# Tuning a nanobody against a plant TCTP domain

The target, a TCTP domain-containing protein from the flowering-plant group Pentapetalae, poses a problem of mixed chemistry. Aromatic rings and valines on its strands lie close to acidic side chains, so a binder must cover a greasy surface while accommodating the charges around it.

Target sequence: MIVYEDIISGDELLSDSYRCDELFNGCLWEVEGKWVVKGGHIEVDIGANPSAEGGEDDEVVGDEEGIKVVDIVDNFRLQEQPAYDKKQFIAWVKRYIKNLTAKLEGHKADEFKKNVEAATKFLMSKLNDLQFFVGESMHDDGATVMAYYKDGATDPTFLYFAHGLKGVKH

Starting nanobody (VHH) sequence: QVQLQESGGGLVQAGGSLRLSCVASGRISEGNRMVWFRQAPGKERKFVAAIRRESISYAESVKGRFTISRDNAKNTVHLQMNSLKPEDTAVYYCHSLRMVPPEMYWGKGTQVTVSS

In silico complex, binder last:
């Protein structure tokens, strides 16, 4: 199992147990989160049909037996942050580019800088939809993990700056 | 802890309108994603509309006909349904999500029947 740590803070932010799609030549990773039952099982096999007899027993009546959490948020103890407006987000991205570039090897830094503008425009286009998270340590300069719901989804989608992650074998 | 109660369902002729309400027993914030789903007999539950803060989305099948809104002072979410069609017949469920703190609640549902 590979755990992805924030190269700035060392916080654990993701693992290879999550399916990841790449955007903007790998500048962003798009990762699907899932609502799961906390308390011993990773998989939730009861979420499909609440009006079906099994679904009503487990979901519709506000079942208190298990607490539902978003897997990525709970597993990595992500800490929610206030939303950014456009000016604040651009200021954060500029600072993050500087700090991340200082830690990346030259060709990776060049690759990141080449693609980050397009990735930033994409994020700006959905800025009002984004929820913002930081790692457990709440490091001032660490990565920001962003989440939103695609149309029709009940499970959130997470976005990571891939160049800010370091895989660590466990 | 929070319970969701839908109301406003009923029988209506095709082309008619209904307004659904979902009242929460506890405080819900703008940070909660409030969703309407519907389920026709023998079919899987389908997304209808969602609202979180200023973000609103609709299923393609209802765009232009349905409008979701919320009144946070009253802990209430509404679904205005216009130009109803027989295929809109379903039980409509209210759903509330928040990731931090984690909250996931379903309402009991309200029946909407659209006759042709």
């Amino acid at each position: 199992m590979i755990v992805y740590e924030d190269i700035i803070s060392g916080d654990e932010l993701l693992s290879d147990s999550y399916r990841c799609d790449e955007l903007f030549n790998g500048c962003l990773w798009e990762v699907e989160g899932k609502w799961v039952v906390k308390g011993g099982h990773i998989e939730v096999d009861i979420g499909a049909n609440p009006s079906a007899e099994g679904g009503e027993d487990d979901e519709v009546v506000g079942d208190e037996e298990g607490i539902k959490v978003v897997d990525i948020v709970d597993n990595f103890r992500l800490q929610e942050q206030p939303a950014y407006d456009k000016k604040q987000f651009i200021a954060w991205v500029k600072r993050y580019i500087k700090n991340l570039t200082a830690k990346l090897e030259g060709h990776k830094a060049d690759e990141f800088k080449k693609n980050v503008e397009a990735a930033t425009k994409f994020l700006m286009s959905k800025l009002n939809d984004l929820q913002f998270f930081v790692g457990e340590s709440m490091h001032d300069d660490g990565a920001t993990v962003m989440a939103y719901y695609k149309d029709g989804a009940t499970d959130p989608t997470f976005l990571y700056f891939a160049h800010g992650l370091k895989g660590v074998k466990h | 802890q929070v319970q969701l109660q839908e109301s406003g369902g009923g029988l209506v002729q095709a082309g008619g309108s209904l307004r659904l309400s979902c009242v929460a027993s506890g405080r819900i914030s703008e940070g909660n994603r409030m969703v309407w789903f519907r389920q026709a007999p023998g079919k899987e539950r389908k997304f209808v509309a969602a609202i979180r803060r200023e973000s609103i989305s609709y299923a393609e099948s209802v765009k232009g006909r349905f409008t979701i809104s919320r009144d946070n002072a009253k802990n209430t979410v509404h679904l205005q349904m216009n130009s109803l069609k027989p295929e809109d017949t379903a039980v409509y469920y209210c759903h509330s999500l928040r990731m931090v703190p984690p909250e996931m609640y379903w309402g009991k549902g309200t029946q909407v029947t659209v006759s042709s």

Residues are numbered sequentially along each chain, not by an antibody scheme. Nothing here is measured in a lab: the structures and the effect of every mutation are computed predictions. Each candidate carries one mutation and is compared with the parent, the best design up to that point.

## Alanine in place of Arg33

Alanine at binder position 33, in CDR1, comes out far behind in the prediction. The parent's arginine lies against target Tyr149, whereas this candidate has no reliable modelled placement. A methyl group probably cannot replace a long side chain resting on an aromatic ring.

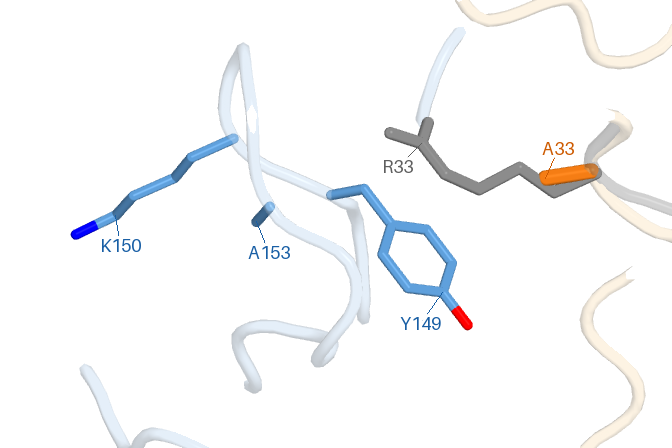
Alanine (orange) in place of Arg33 (gray), laid onto the parent's pose, with target Tyr149, Lys150 and Ala153 in blue. Here and below, any dashes link polar atoms that lie close in one sampled model; the text goes by what most predictions agree on, which may be fewer bonds.

## Lysine in place of Arg33

Predicted affinity falls sharply with lysine at the same position, and the binding geometry again becomes uncertain. Lysine keeps the positive charge and much of the length, so these seem insufficient. Arginine's flat guanidinium group, which suits aromatic faces, may be what matters beside target Tyr149.

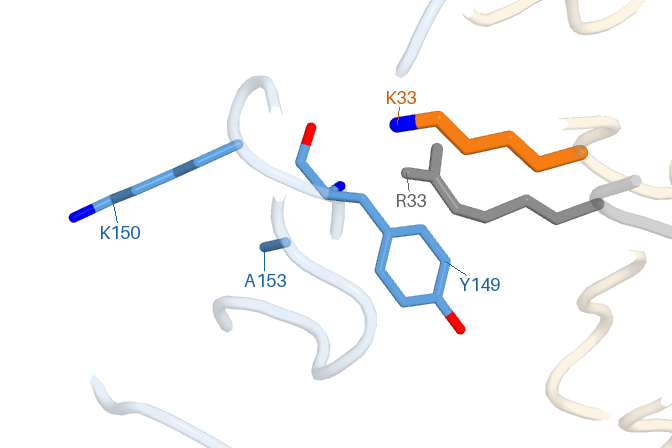
Lysine in place of Arg33, near target Tyr149, Lys150 and Ala153.

## Tryptophan in place of Leu97

Tryptophan at position 97, in CDR3, is computed to be strongly unfavorable. The parent's leucine nestles against target Trp35, Tyr149 and Thr154, but the candidate yields no trustworthy complex. A rigid double ring is plausibly too large for the space between them.

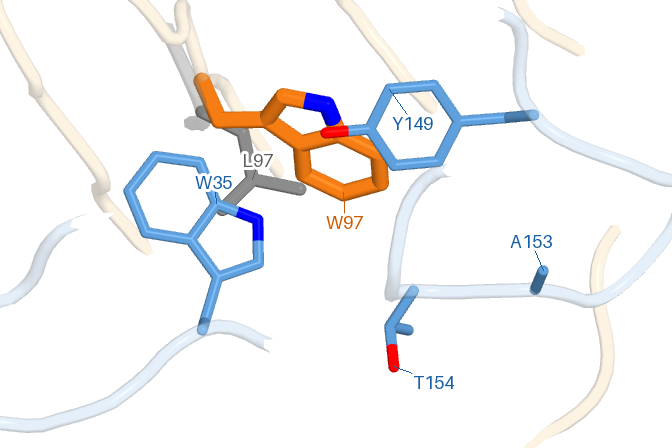
Tryptophan in place of Leu97, among target Trp35, Tyr149, Ala153 and Thr154.

## Aspartate in place of Arg33

With aspartate at position 33, the nanobody is a much poorer predicted binder. No dependable pose emerges to show what becomes of the contact with target Tyr149. Charge reversal need not be the cause, since lysine also fares badly, and both lack the guanidinium group.

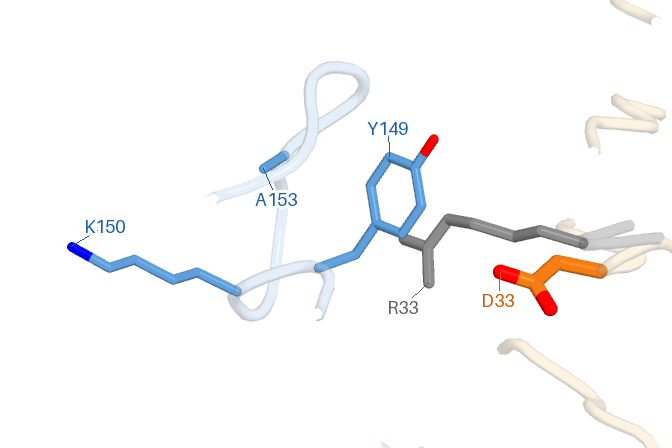
Aspartate in place of Arg33, near target Tyr149, Lys150 and Ala153.

## Asparagine in place of Val100

Asparagine at CDR3 position 100 is predicted to impair binding. Like valine, it rests against target Glu80, but its amide gains no hydrogen bond there, and binder Leu97 loses touch with target Thr154. Partly burying a polar group without a partner may be the cost.

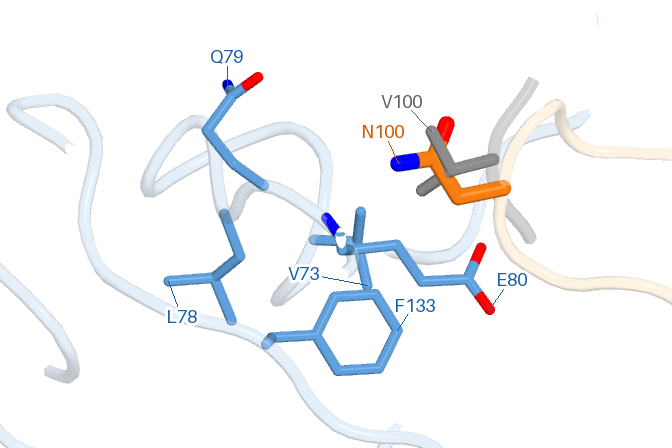
Asparagine in place of Val100, with target Glu80, Val73 and Phe133 nearby.

## Leucine in place of Pro102

Leucine at CDR3 position 102 lowers predicted affinity greatly. Proline sits against target Trp35 and Val69, and without it the nanobody's placement is unresolved. Both residues are nonpolar, so proline's compact ring or its restraint on the backbone is the likelier asset.

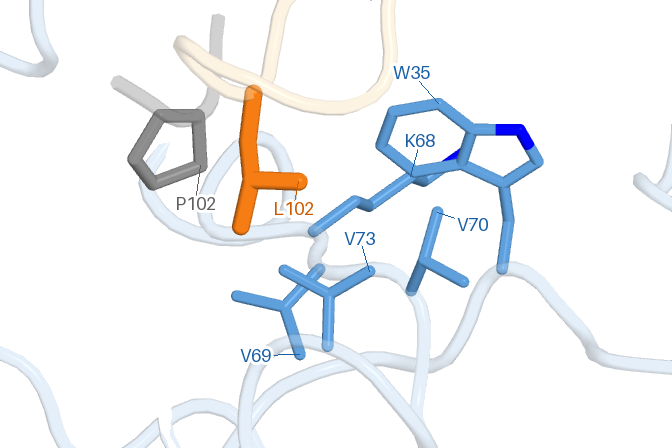
Leucine in place of Pro102, beside target Trp35, Val69 and Val70.

## Valine in place of Arg33

Valine at position 33 is also computed to be highly unfavorable, leaving no credible pose. A short, branched hydrocarbon apparently cannot reproduce arginine's contact with target Tyr149. Small, positive, negative and greasy replacements all fall far short, which suggests a need for arginine's particular reach and shape.

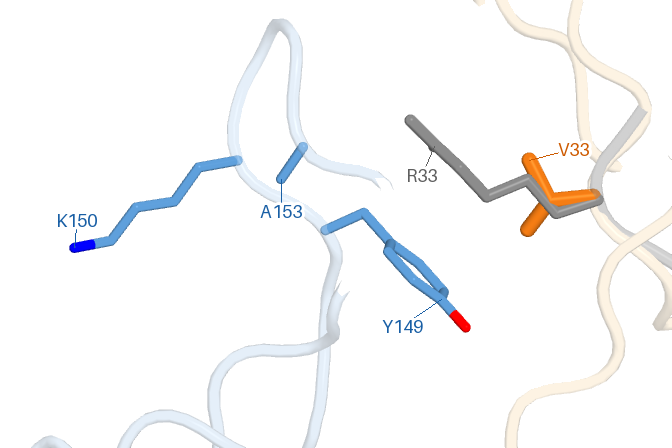
Valine in place of Arg33, overlaid on the parent's pose near target Tyr149, Lys150 and Ala153.

## Phenylalanine in place of Pro102

The candidate with phenylalanine at position 102 comes out behind in the prediction, though by less than leucine does. The ring keeps the contacts with target Trp35 and Val69 and extends to Val70 and Val73. Elsewhere, binder Ser55 still touches target Asp129 but loses its hydrogen bond. The wider coverage may partly offset the loss of proline while nudging the nanobody out of register.

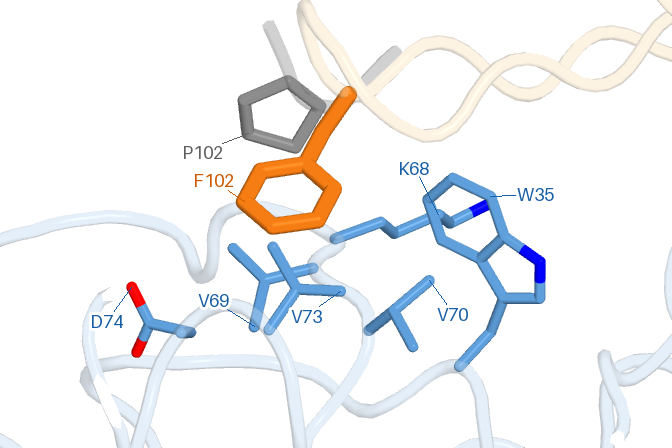
Phenylalanine in place of Pro102, among target Trp35, Val69, Val70 and Val73.

## Leucine in place of Met99

Leucine at CDR3 position 99 makes a poorer predicted binder, and one whose pose is in doubt. The parent's methionine reaches target Val70, Gln131, Phe133 and Pro156. Its flexible, unbranched chain probably follows this surface in a way that a shorter, forked one cannot.

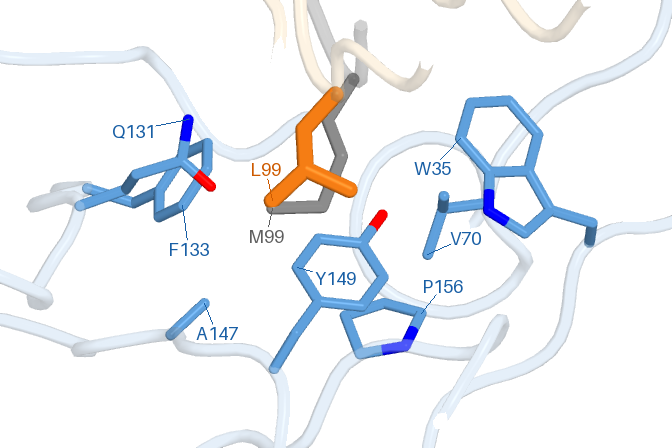
Leucine in place of Met99, with target Val70, Gln131, Phe133 and Pro156 around it.

## Serine in place of Gly31

Serine at CDR1 position 31 is predicted to improve binding. Neither residue makes lasting contact with the target, so the contacts do not explain the gain. Serine allows fewer backbone conformations and might steady the loop that carries binder Arg33. This candidate becomes the parent.

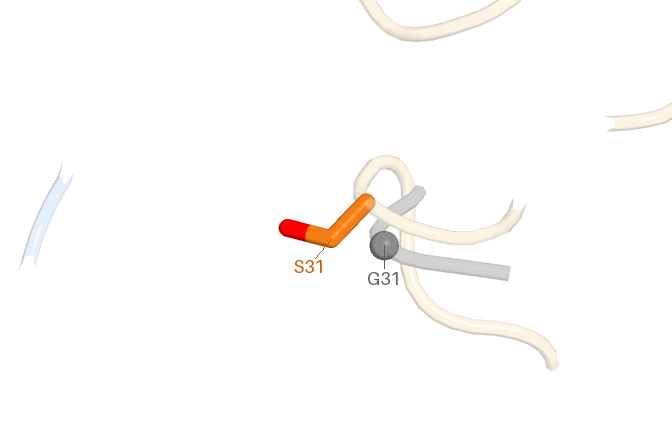
Serine in place of Gly31, with no target residue close enough to draw.

## Leucine in place of Pro102, with Ser31 present

On the new parent, leucine at position 102 again falls far behind in the prediction. Proline's fit against target Trp35 and Val69 gives way to an uncertain complex. Whatever Ser31 contributes, it does not make up for this mutation.

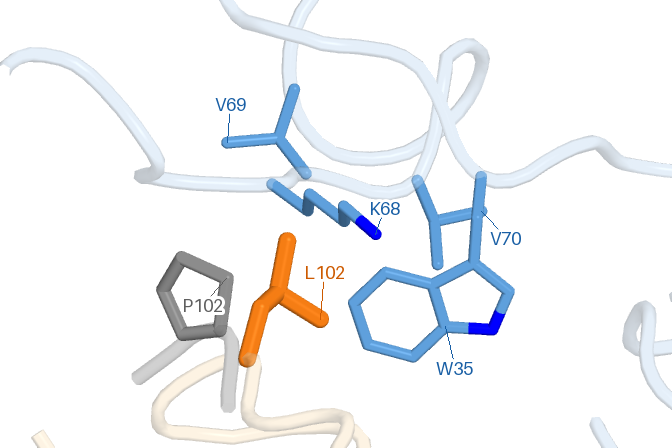
Leucine in place of Pro102 in the Ser31 background, near target Trp35, Lys68 and Val69.

## Aspartate in place of Ser55

Predicted affinity drops steeply with aspartate at position 55, in CDR2. Serine hydrogen-bonds to target Asp129, whereas the new carboxylate sits against that residue without the bond. Trading a hydrogen bond for repulsion between like charges is the probable cause.

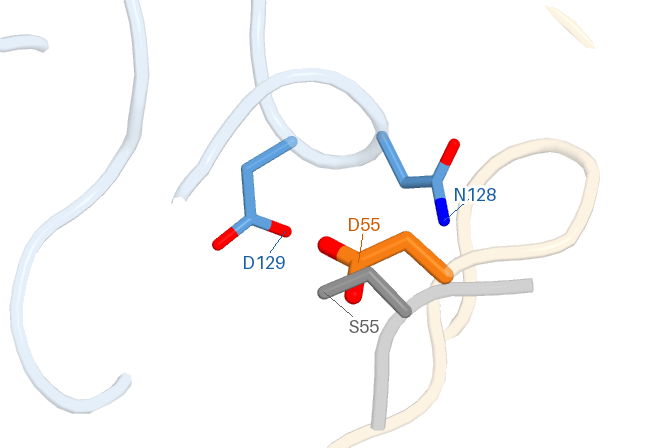
Aspartate in place of Ser55, facing target Asn128 and Asp129.

## Tyrosine in place of Arg98

Tyrosine at CDR3 position 98 is predicted to impair binding severely. The arginine only grazes target Trp35, yet the candidate has no convincing pose, so direct contacts offer little explanation. Arginine may support the loop's shape or supply useful charge near an acidic target.

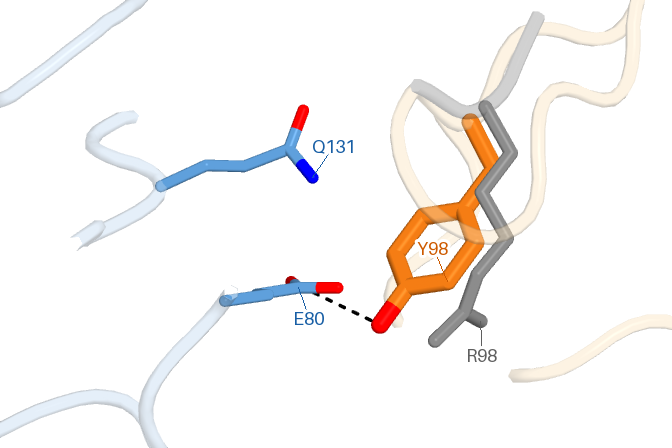
Tyrosine in place of Arg98, with target Glu80 and Gln131 nearby.

## Arginine in place of Ser57

Arginine at CDR2 position 57 comes out far ahead in the prediction. Serine hardly reaches target Asp151, but the longer, positive side chain forms a salt bridge with it.

Other contacts shift too. Binder Arg52 gains a salt bridge with target Glu80, framework Phe47 meets target Asp151, and framework Trp106 meets target Thr154, while binder Met99 lets go of target Gln131. The gain likely reflects both the new charge pair and this wider settling. Arg57 joins Ser31 in the parent.

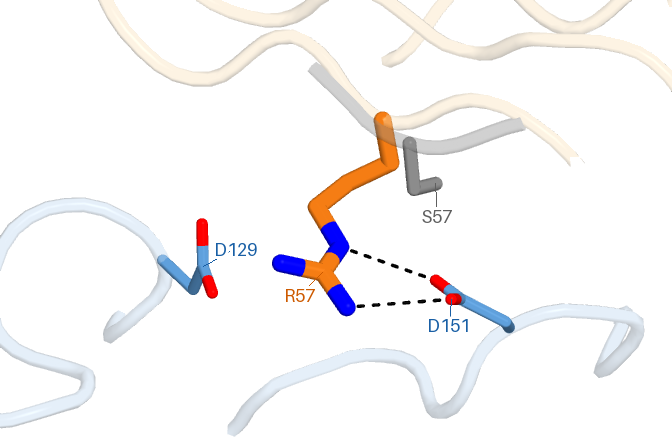
Arginine in place of Ser57, with target Asp151 and Asp129.

## Leucine in place of Glu103

Leucine at CDR3 position 103 leaves predicted affinity essentially unchanged. Either side chain merely brushes target Trp35, which may be why swapping charge for hydrocarbon matters so little. The parent keeps its glutamate.

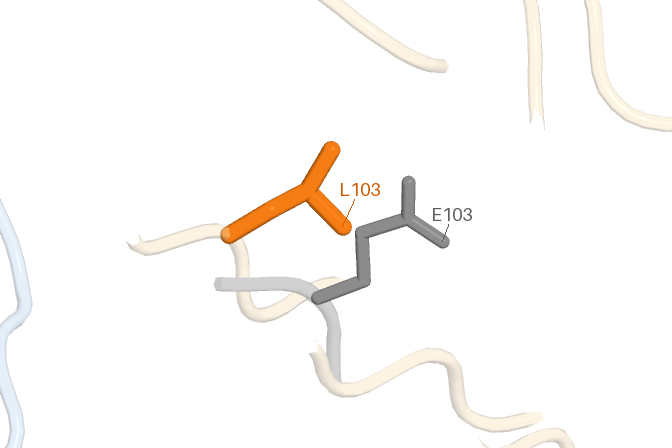
Leucine in place of Glu103, with no target residue near enough to show.

## Valine in place of Leu97

Valine at position 97 is computed to be favorable, and it is carried forward. It retains the contacts with target Trp35 and Tyr149 and gives up Thr154, which binder Phe37 and Trp106 still cover. Together with the tryptophan result, this suggests a tight space where a compact side chain fits more easily.

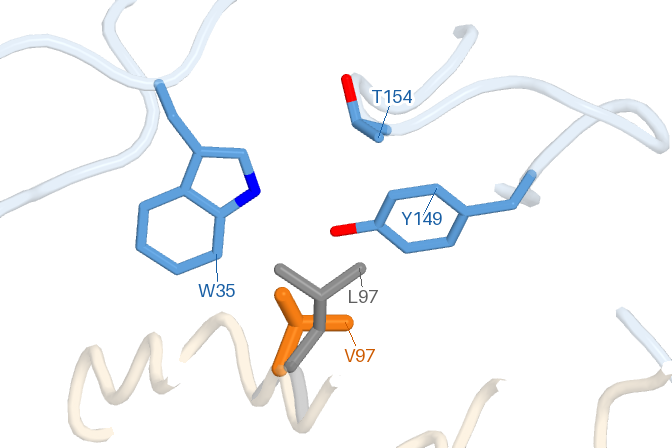
Valine in place of Leu97, beside target Trp35, Tyr149 and Thr154.

## The resulting design

The best design combines serine in place of Gly31, arginine in place of Ser57 and valine in place of Leu97. It is a far better predicted binder than the starting nanobody, and its interface is modelled with confidence.

Final sequence: QVQLQESGGGLVQAGGSLRLSCVASGRISESNRMVWFRQAPGKERKFVAAIRRESIRYAESVKGRFTISRDNAKNTVHLQMNSLKPEDTAVYYCHSVRMVPPEMYWGKGTQVTVSS

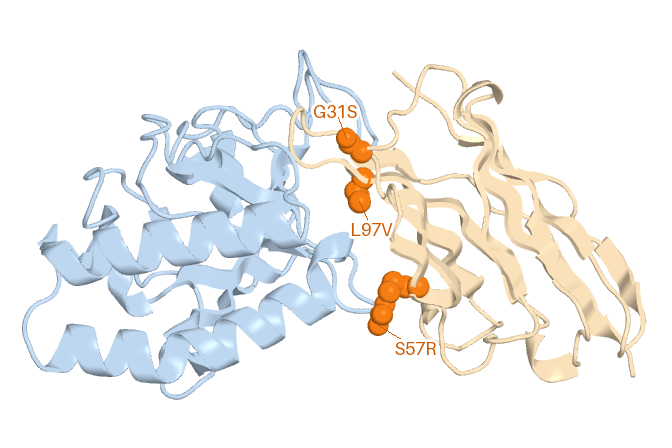
The final complex, with the target pale blue, the nanobody pale orange and the mutated side chains as orange spheres.

## What this target wants from a binder

On the nonpolar surface, the predictions favor fit over bulk. They prefer a compact valine at binder position 97 against target Trp35 and Tyr149, a flexible methionine at 99 across Val70, Phe133 and Pro156, and proline at 102 against Trp35 and Val69. Binder Met104 and framework Phe37, Phe47 and Trp106 add further packing, though their importance is untested.

Around that surface, the predictions favor arginine at binder position 33 against target Tyr149, a hydrogen-bonding serine at 55 facing Asp129, and arginine at 57 paired with Asp151. Target Glu80 meets binder Arg52 and Val100, with valine preferred to asparagine. Serine at 31 and arginine at 98 are favored despite little or no direct contact.

The predictions argue against negative charge beside target Asp129, a large ring at binder position 97, and replacing binder Arg33, Met99 or Pro102, even with chemically similar residues.